The target is a WXG100 family type VII secretion target from Nonomuraea.

Target sequence: MADLMTDMVPNPLYEALREAEQKITPLIENATRAIEQSYKEFHSGRIWVGPTAKLFDAQLELHRSRVVRAGADILEDIREKMAGLPRQVDEKQALALTRQYDLR

Starting nanobody, numbered sequentially rather than by an antibody scheme: QVQLVESGGGSVQAGGSLRLSCAASGSISSLLSMGWYRQAPGKQRELVAAISIGGRIRYADFVKGRFTISRDNAKNTVYLQMNSLKPEDTAVYYCKAVPLRPSSGSGDYDYWGQGTQVTVSS

Structure prediction before any mutation:
């Protein structure tokens, strides 16, 4: 009976992508808040002004934009791939996906 | 919970313009993206335009520069400026919002508005 029935197991590719999503999401949130908080804290004391402070502000915003853009792009790609995958697959498919994507 | 309120739909003649607005409200975490989909009778809902928190913009091929999406992050509002409208653009336009932090870990994160009718007559 078990040999005639396809045992359904969690799709290992879906699960790997879900784990990545769960790890990346808070990193994006923290990066966005940390850059914003660092900017506010850097200027809250009103000690550092002038051309050097303006150059630092421009660099900070550039890095903020790069971090947020890269993270958002990655997360969108992960979620889009997950949406096109079945949540469960048979054991043969699971083994094939594990080998194809070098999953552990 | 996120609620989406669309506005700006209506009827125009071919060649005309409309501007759609969609404001997100409620218990809002950061939104990863916002955008517009449309559905004509007898057709599947299709992407029109989307903009991510990082500024990445996507347009469907049929837009061909006629529509421009923009976002006011401070107001959690997305706009769709539609120029050079054609009768083929007649559809219900739906706002979509994708939260950055999913509420349940489910694969279905999207919030949808109720839709606004756009009608373009010859």
């Amino acid at each position: 009976m078990a040999d005639l029935m396809t045992d359904m197991v969690p799709n290992p590719l879906y699960e790997a992508l879900r784990e990545a999503e769960q790890k990346i999401t808070p990193l994006i949130e923290n990066a966005t808040r940390a850059i914003e908080q660092s900017y506010k804290e850097f200027h809250s004391g009103r000690i550092w002004v002038g051309p050097t402070a303006k150059l630092f502000d421009a660099q900070l915003e550039l890095h903020r934009s790069r971090v947020v853009r890269a993270g958002a792009d990655i997360l969108e790609d992960i979620r889009e791939k997950m949406a096109g995958l079945p949540r469960q697959v048979d054991e043969k498919q699971a083994l094939a996906l594990t080998r194809q994507y070098d999953l552990r | 919970q996120v609620q989406l309120v669309e506005s700006g739909g209506g009827s125009v003649q071919a060649g005309g313009s409309l501007r759609l607005s969609c404001a997100a409200s409620g218990s809002i975490s950061s939104l990863l993206s916002m955008g517009w989909y449309r559905q004509a009778p007898g057709k599947q809902r299709e992407l029109v335009a989307a903009i991510s928190i990082g500024g990445r913009i996507r347009y469907a091929d049929f837009v061909k520069g006629r529509f421009t999406i923009s976002r006011d992050n401070a107001k959690n509002t997305v706009y769709l400026q539609m120029n050079s409208l054609k009768p083929e653009d007649t559809a219900v336009y739906y706002c979509k919002a994708v939260p950055l932090r999913p509420s349940s870990g489910s694969g279905d994160y999207d919030y949808w508005g109720q839709g606004t009718q756009v009608t373009v007559s010859s």

All structures and binding outcomes here are computed predictions, not measurements.

## Design 1

Q: Does V98→P/Y109→S in the binder's CDR3 favour or disfavour binding?

A: It is predicted to disfavour binding. Y109 hydrogen-bonds to target E21 and lies against E21 and R79, while V98 only grazes R79. Serine probably cannot reach as far, and proline may distort the loop, but no reliable complex emerges to show either. The starting design remains the current lead.

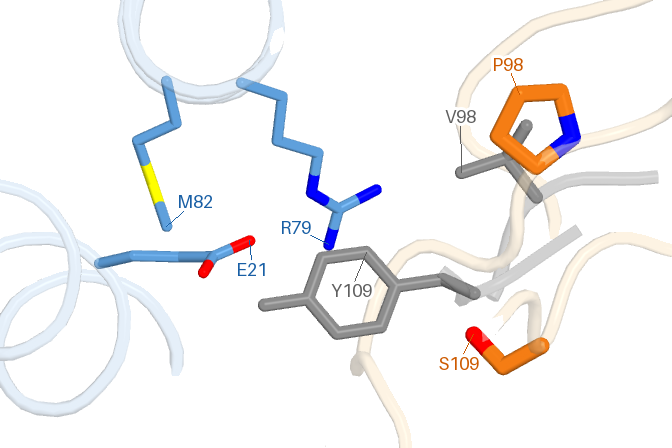
V98→P/Y109→S near target E21, R79 and M82, with old side chains gray, new ones orange and target residues blue. Each close-up shows one of several predicted models, with close polar atoms joined by dashes; the description keeps to bonds found in a majority of the models.

## Design 2

Q: Would L100→F/P102→A in CDR3 hurt binding?

A: No, it is predicted to help. L100 rests against target T25, I28 and E29; phenylalanine meets E29 and L75, keeping the backbone hydrogen bond to R79. A102 gives up proline's faint contacts, and the binder also loses L32's packing against R79 and Y109's hydrogen bond to E21. The ring may suit hydrophobic L75, though neither mutation is tested alone. This becomes the current lead.

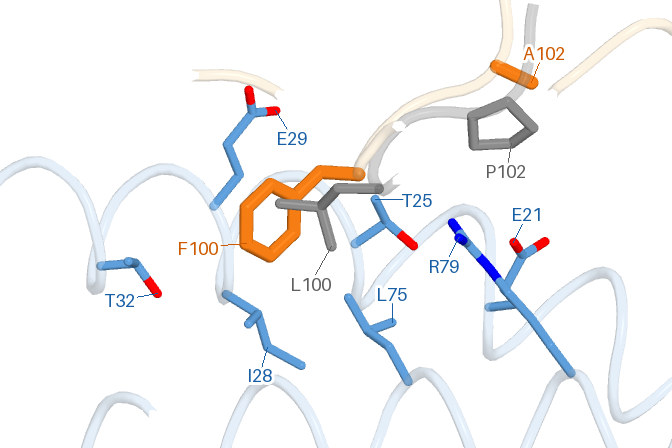
L100→F/P102→A among target E21, T25, E29, L75 and R79.

## Design 3

Q: Say we engineer G54→E/R101→M into the binder. Gain, loss, or no real change?

A: A large predicted loss, with no dependable binding mode. G54 in CDR2 sits close to target V68, R69 and A72, where glutamate may not fit. Methionine also removes CDR3's positive charge near target E29. Either could be responsible.

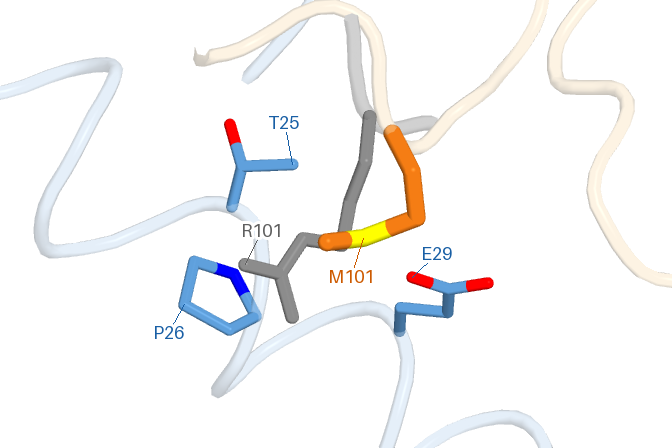
R101→M overlaid on the earlier pose, beside target T25, P26 and E29.

## Design 4

Q: Is binding worse or better with I53→V in CDR2?

A: Neither; predicted binding is about the same. Both branched, hydrophobic side chains rest on target V68, so isoleucine's extra carbon seems dispensable. Binder F100 picks up target T32, while binder L32 loses its packing against E76. The mutation is not kept.

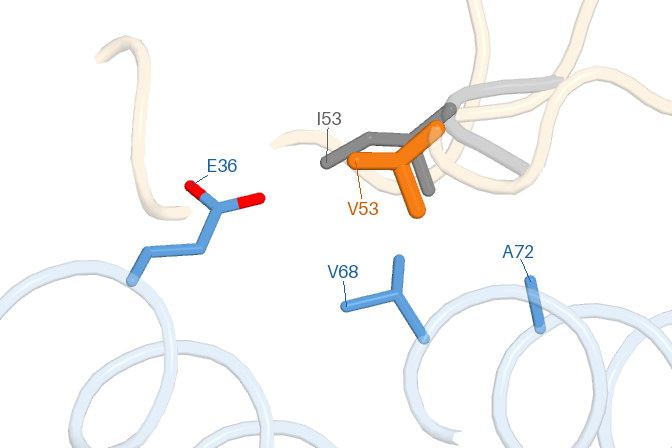
I53→V near target E36, V68 and A72.

## Design 5

Q: How would R58→N in CDR2 change the interaction?

A: It likely wouldn't, according to the prediction. R58 forms a salt bridge with target E80, whereas the shorter, neutral asparagine finds no lasting partner. That bridge apparently adds little. The current lead stays.

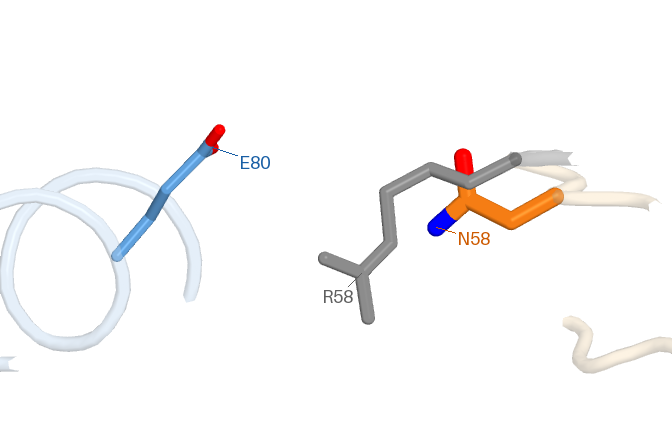
R58→N beside target E80.

## Design 6

Q: Does R101→H in CDR3 favour or disfavour binding?

A: It is predicted to do neither. In the current lead, R101 only brushes target T25, P26, E29 and R79, and histidine still brushes T25 and R79. There seems to be little to lose, and the current lead is unchanged.

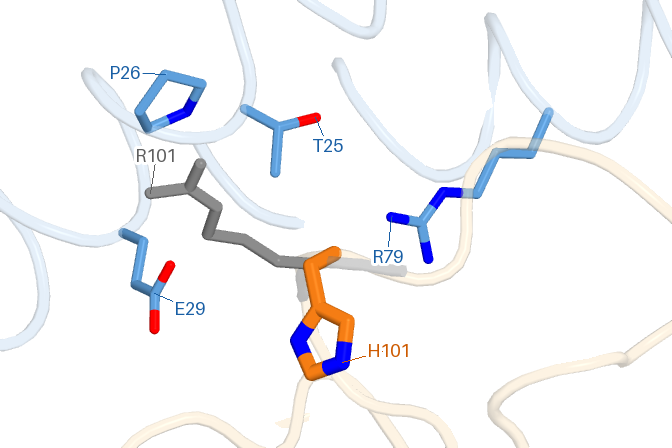
R101→H near target T25, P26, E29 and R79.

## Design 7

Q: Would I53→V/R101→K hurt how the binder sticks?

A: No, it is expected to help. V53 keeps the contact with target V68, and K101 lightly touches T25 and R79. The new packing appears elsewhere: binder L32 against target L75, and binder A102 against E21 and Q22. Since I53→V alone changes little, lysine or the combination may let the loops settle better. Both mutations enter the current lead.

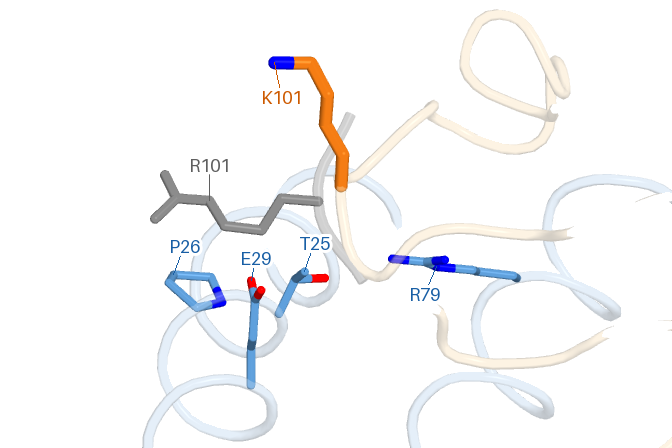
R101→K near target T25, P26, E29 and R79.

## Design 8

Q: Say we put L32→R into CDR1. Gain, loss, or no real change?

A: A large predicted loss. L32 nestles against A72, L75 and E76 on a target helix, and with arginine the binder cannot be placed with confidence. Despite the acidic E76, this patch probably needs a compact nonpolar side chain.

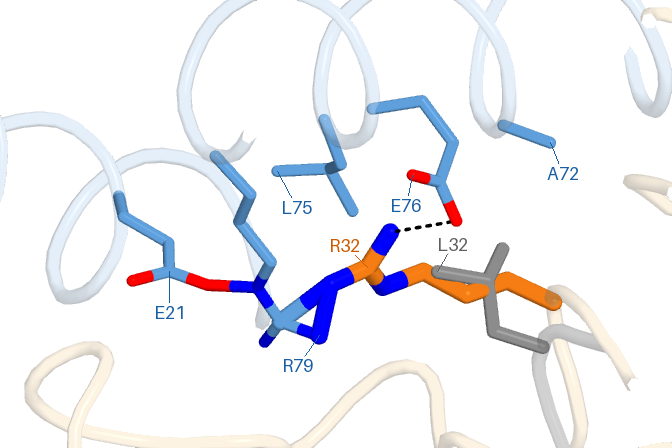
L32→R among target A72, L75, E76 and R79.

## Design 9

Q: Is binding worse or better with F100→H/S104→Q in CDR3?

A: Far worse in the prediction, with no convincing complex. F100 lies against target E29 and L75, where the more polar histidine may fit poorly. S104 touches target R18 and hydrogen-bonds through its backbone to Y14 and E21, an arrangement glutamine might disturb. The effects cannot be separated.

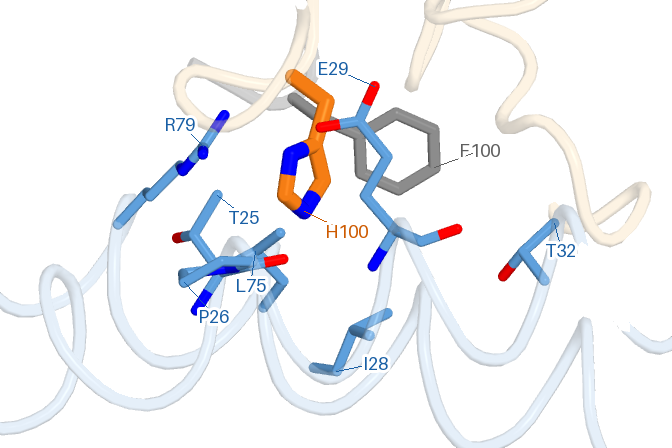
F100→H overlaid on the earlier pose, near target E29, T32, L75 and R79.

## Design 10

Q: How would V98→I/P99→G in CDR3 change the interaction?

A: It is predicted to weaken it greatly, leaving the pose uncertain. V98 hardly meets target R79, but P99's backbone hydrogen-bonds to it. Flexible glycine may loosen a shape that proline holds, although the bulkier isoleucine could also contribute.

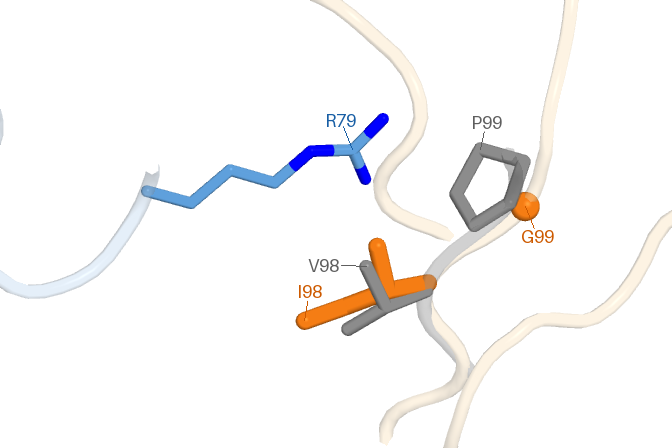
V98→I/P99→G overlaid on the earlier pose, beside target R79.

## Design 11

Q: Does F100→S in CDR3 favour or disfavour binding?

A: It strongly disfavours predicted binding, and no trustworthy pose results. Serine could in principle keep the backbone bond to target R79, but cannot replace the ring against E29 and L75. As leucine also supports a complex, this position appears to need hydrophobic bulk.

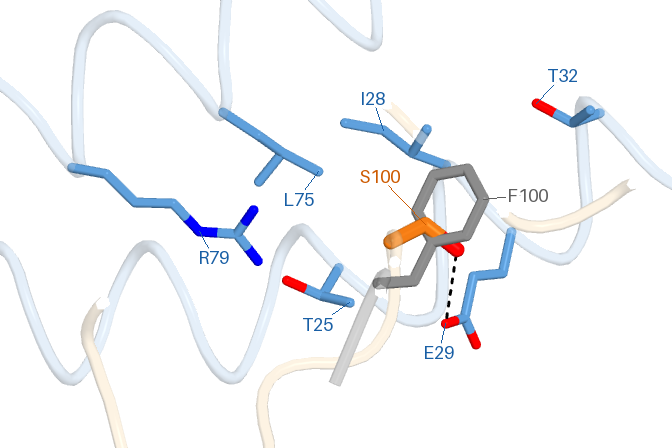
F100→S among target I28, E29, T32, L75 and R79.

## Design 12

Q: Would V98→D/G105→L in CDR3 hurt binding?

A: Yes, it is predicted to hurt badly. V98 skims target R79, and G105 skims E21, R79, M82 and A83. These faint contacts do not explain the result, and the variant has no reliable placement. A buried charge or a crowded loop is possible.

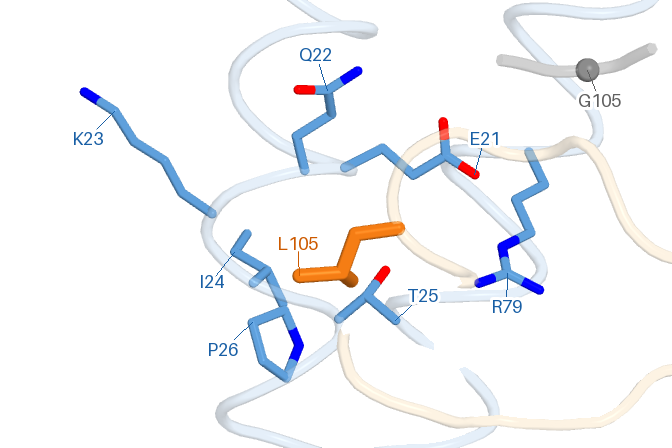
G105→L overlaid on the earlier pose, near target E21, Q22, T25 and R79.

## Design 13

Q: Say we introduce S103→R/S104→E into CDR3. Gain, loss, or no real change?

A: A large computed loss. Both serines make backbone hydrogen bonds to target E21, and S104 also bonds to Y14 and touches R18. Neither replacement holds a steady contact, and binder A102 leaves E21 and Q22. The long, charged pair probably displaces this stretch of loop.

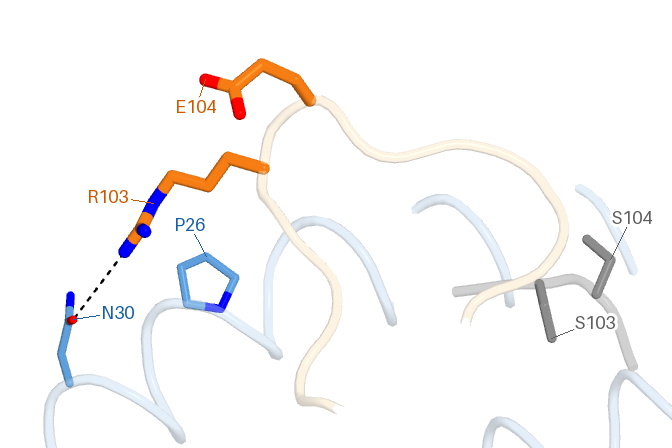
S103→R/S104→E near target P26 and N30, with the old binder overlaid on the new pose.

## Design 14

Q: Is binding worse or better with G54→Y in CDR2?

A: Predicted binding is much worse, with no well-defined complex. Glycine passes close to target V68, R69 and A72, probably leaving no room for a ring. Crowding would also fit the result of design 3, which includes glutamate here.

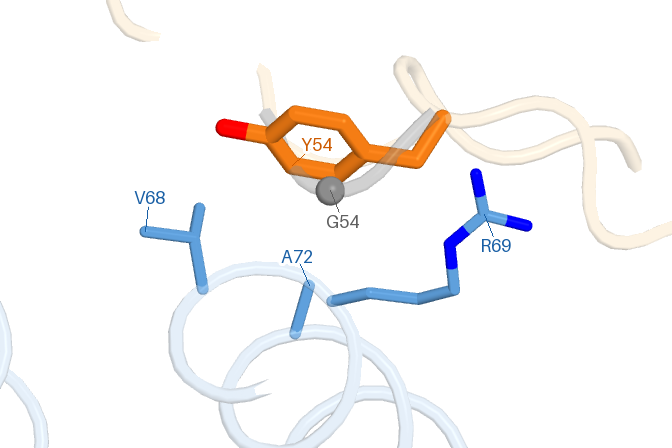
G54→Y beside target V68, R69 and A72.

## Design 15

Q: How would S33→K/S104→N change the interaction?

A: Little change is expected. In CDR1, K33 turns a glancing contact with target E76 into a salt bridge. In CDR3, N104 preserves the backbone bonds to target Y14 and E21 and the contact with R18. The new bridge may barely repay the cost of shedding water. Neither mutation is kept.

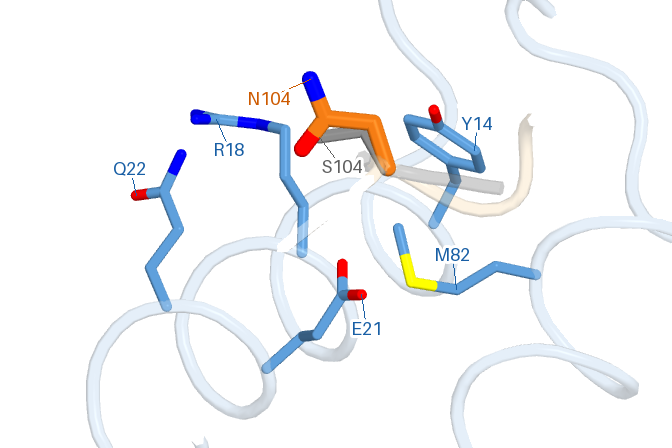
S104→N near target Y14, R18 and E21.

## Design 16

Q: Does L32→I/A102→P favour or disfavour binding?

A: It is predicted to disfavour binding heavily, giving no credible pose. Isoleucine branches nearer the backbone and may miss leucine's fit against target A72, L75 and E76. Proline may bend CDR3 where alanine meets target E21 and Q22. Either or both could matter.

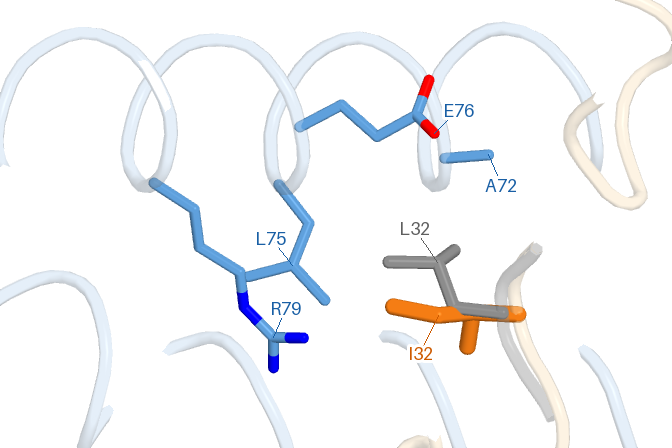
L32→I overlaid on the earlier pose, near target A72, L75, E76 and R79.

## Design 17

Q: Would S52→N in CDR2 hurt binding?

A: No, modelled binding improves. Serine scarcely reaches target A72 and E76; asparagine sits against both and hydrogen-bonds to D73 and E76. Its longer amide side chain seems well suited to these acids, outweighing binder A102's lost contact with Q22. This becomes the current lead.

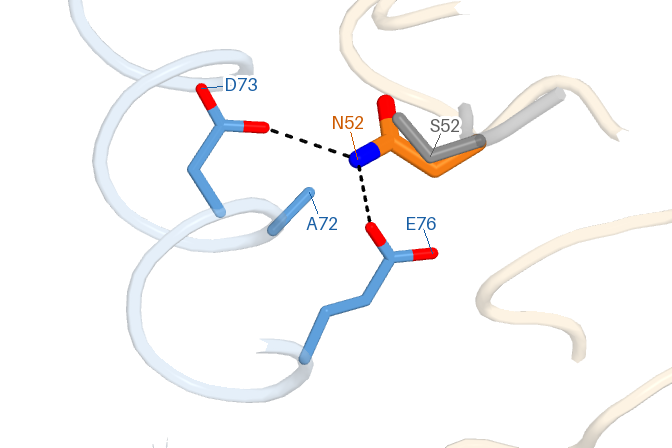
S52→N beside target A72, D73 and E76.

## Design 18

Q: Say we engineer N52→I/A102→P into the binder. Gain, loss, or no real change?

A: A large predicted loss, without a settled complex. Isoleucine's side chain cannot make asparagine's hydrogen bonds to target D73 and E76, and proline replaces the alanine against target E21. A102→P also appears in design 16, which casts suspicion on it without isolating it.

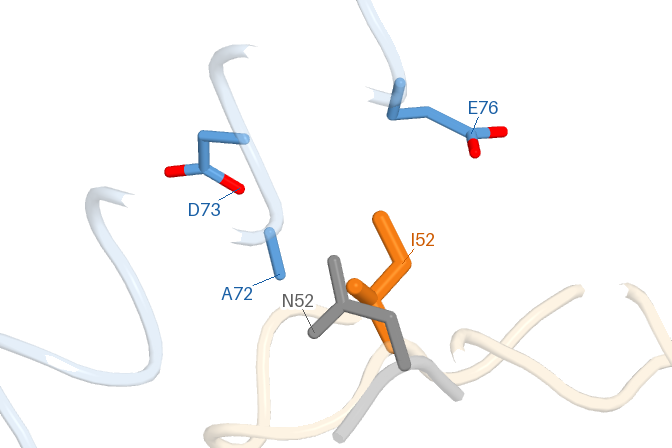
N52→I beside target A72, D73 and E76.

## Design 19

Q: Is binding worse or better with S104→G in CDR3?

A: Better, in the prediction. Glycine keeps serine's backbone hydrogen bonds to target Y14 and E21, and binder A102 regains Q22. Those bonds need no side chain, and glycine's freedom may let the loop make them with less strain. The mutation is kept.

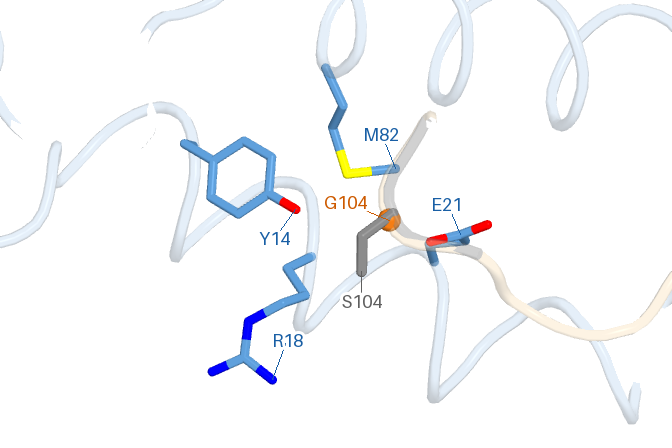
S104→G near target Y14, R18, E21 and M82.

## What the target wants

Design 19 is the best overall, carrying S52→N/I53→V/L100→F/R101→K/P102→A/S104→G. It is predicted to bind far better than the start, with moderate confidence in its modelled interface.

Final sequence: QVQLVESGGGSVQAGGSLRLSCAASGSISSLLSMGWYRQAPGKQRELVAAINVGGRIRYADFVKGRFTISRDNAKNTVYLQMNSLKPEDTAVYYCKAVPFKASGGSGDYDYWGQGTQVTVSS

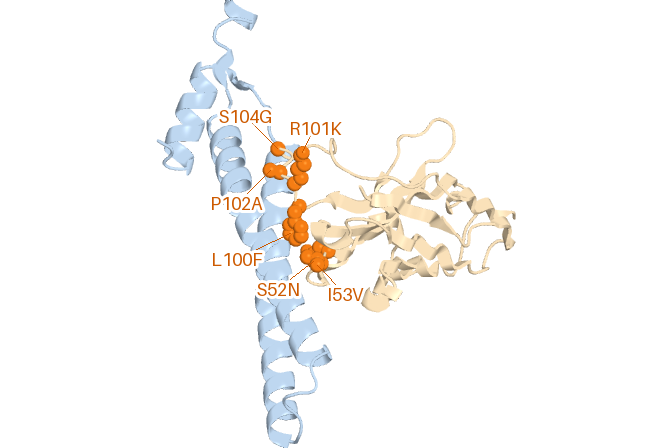
The final complex, with the target pale blue, the binder pale orange and side chains that differ from the start as orange spheres.

The predictions favour a hydrophobic centre, with binder L32 and F100 against target L75 and a branched nonpolar residue at 53 against V68. Beside it, the target's acidic D73, E76 and D77 suit hydrogen-bond donors and positive charge, supplied by binder N52 and R56. Salt bridges from binder positions 33 and 58 appear optional.

In CDR3, they favour a shape that presents the backbone: P99, F100 and K101 bond to target R79, S103 to E21, and G104 to Y14 and E21, while the small A102 fits against E21 and Q22.

They argue against arginine at binder position 32, bulk at 54 and a small polar residue at 100. Less certainly, since the evidence comes from paired mutations, they also discourage replacing V98, P99 or G105, restoring proline at 102, or placing long charged side chains at 103 and 104.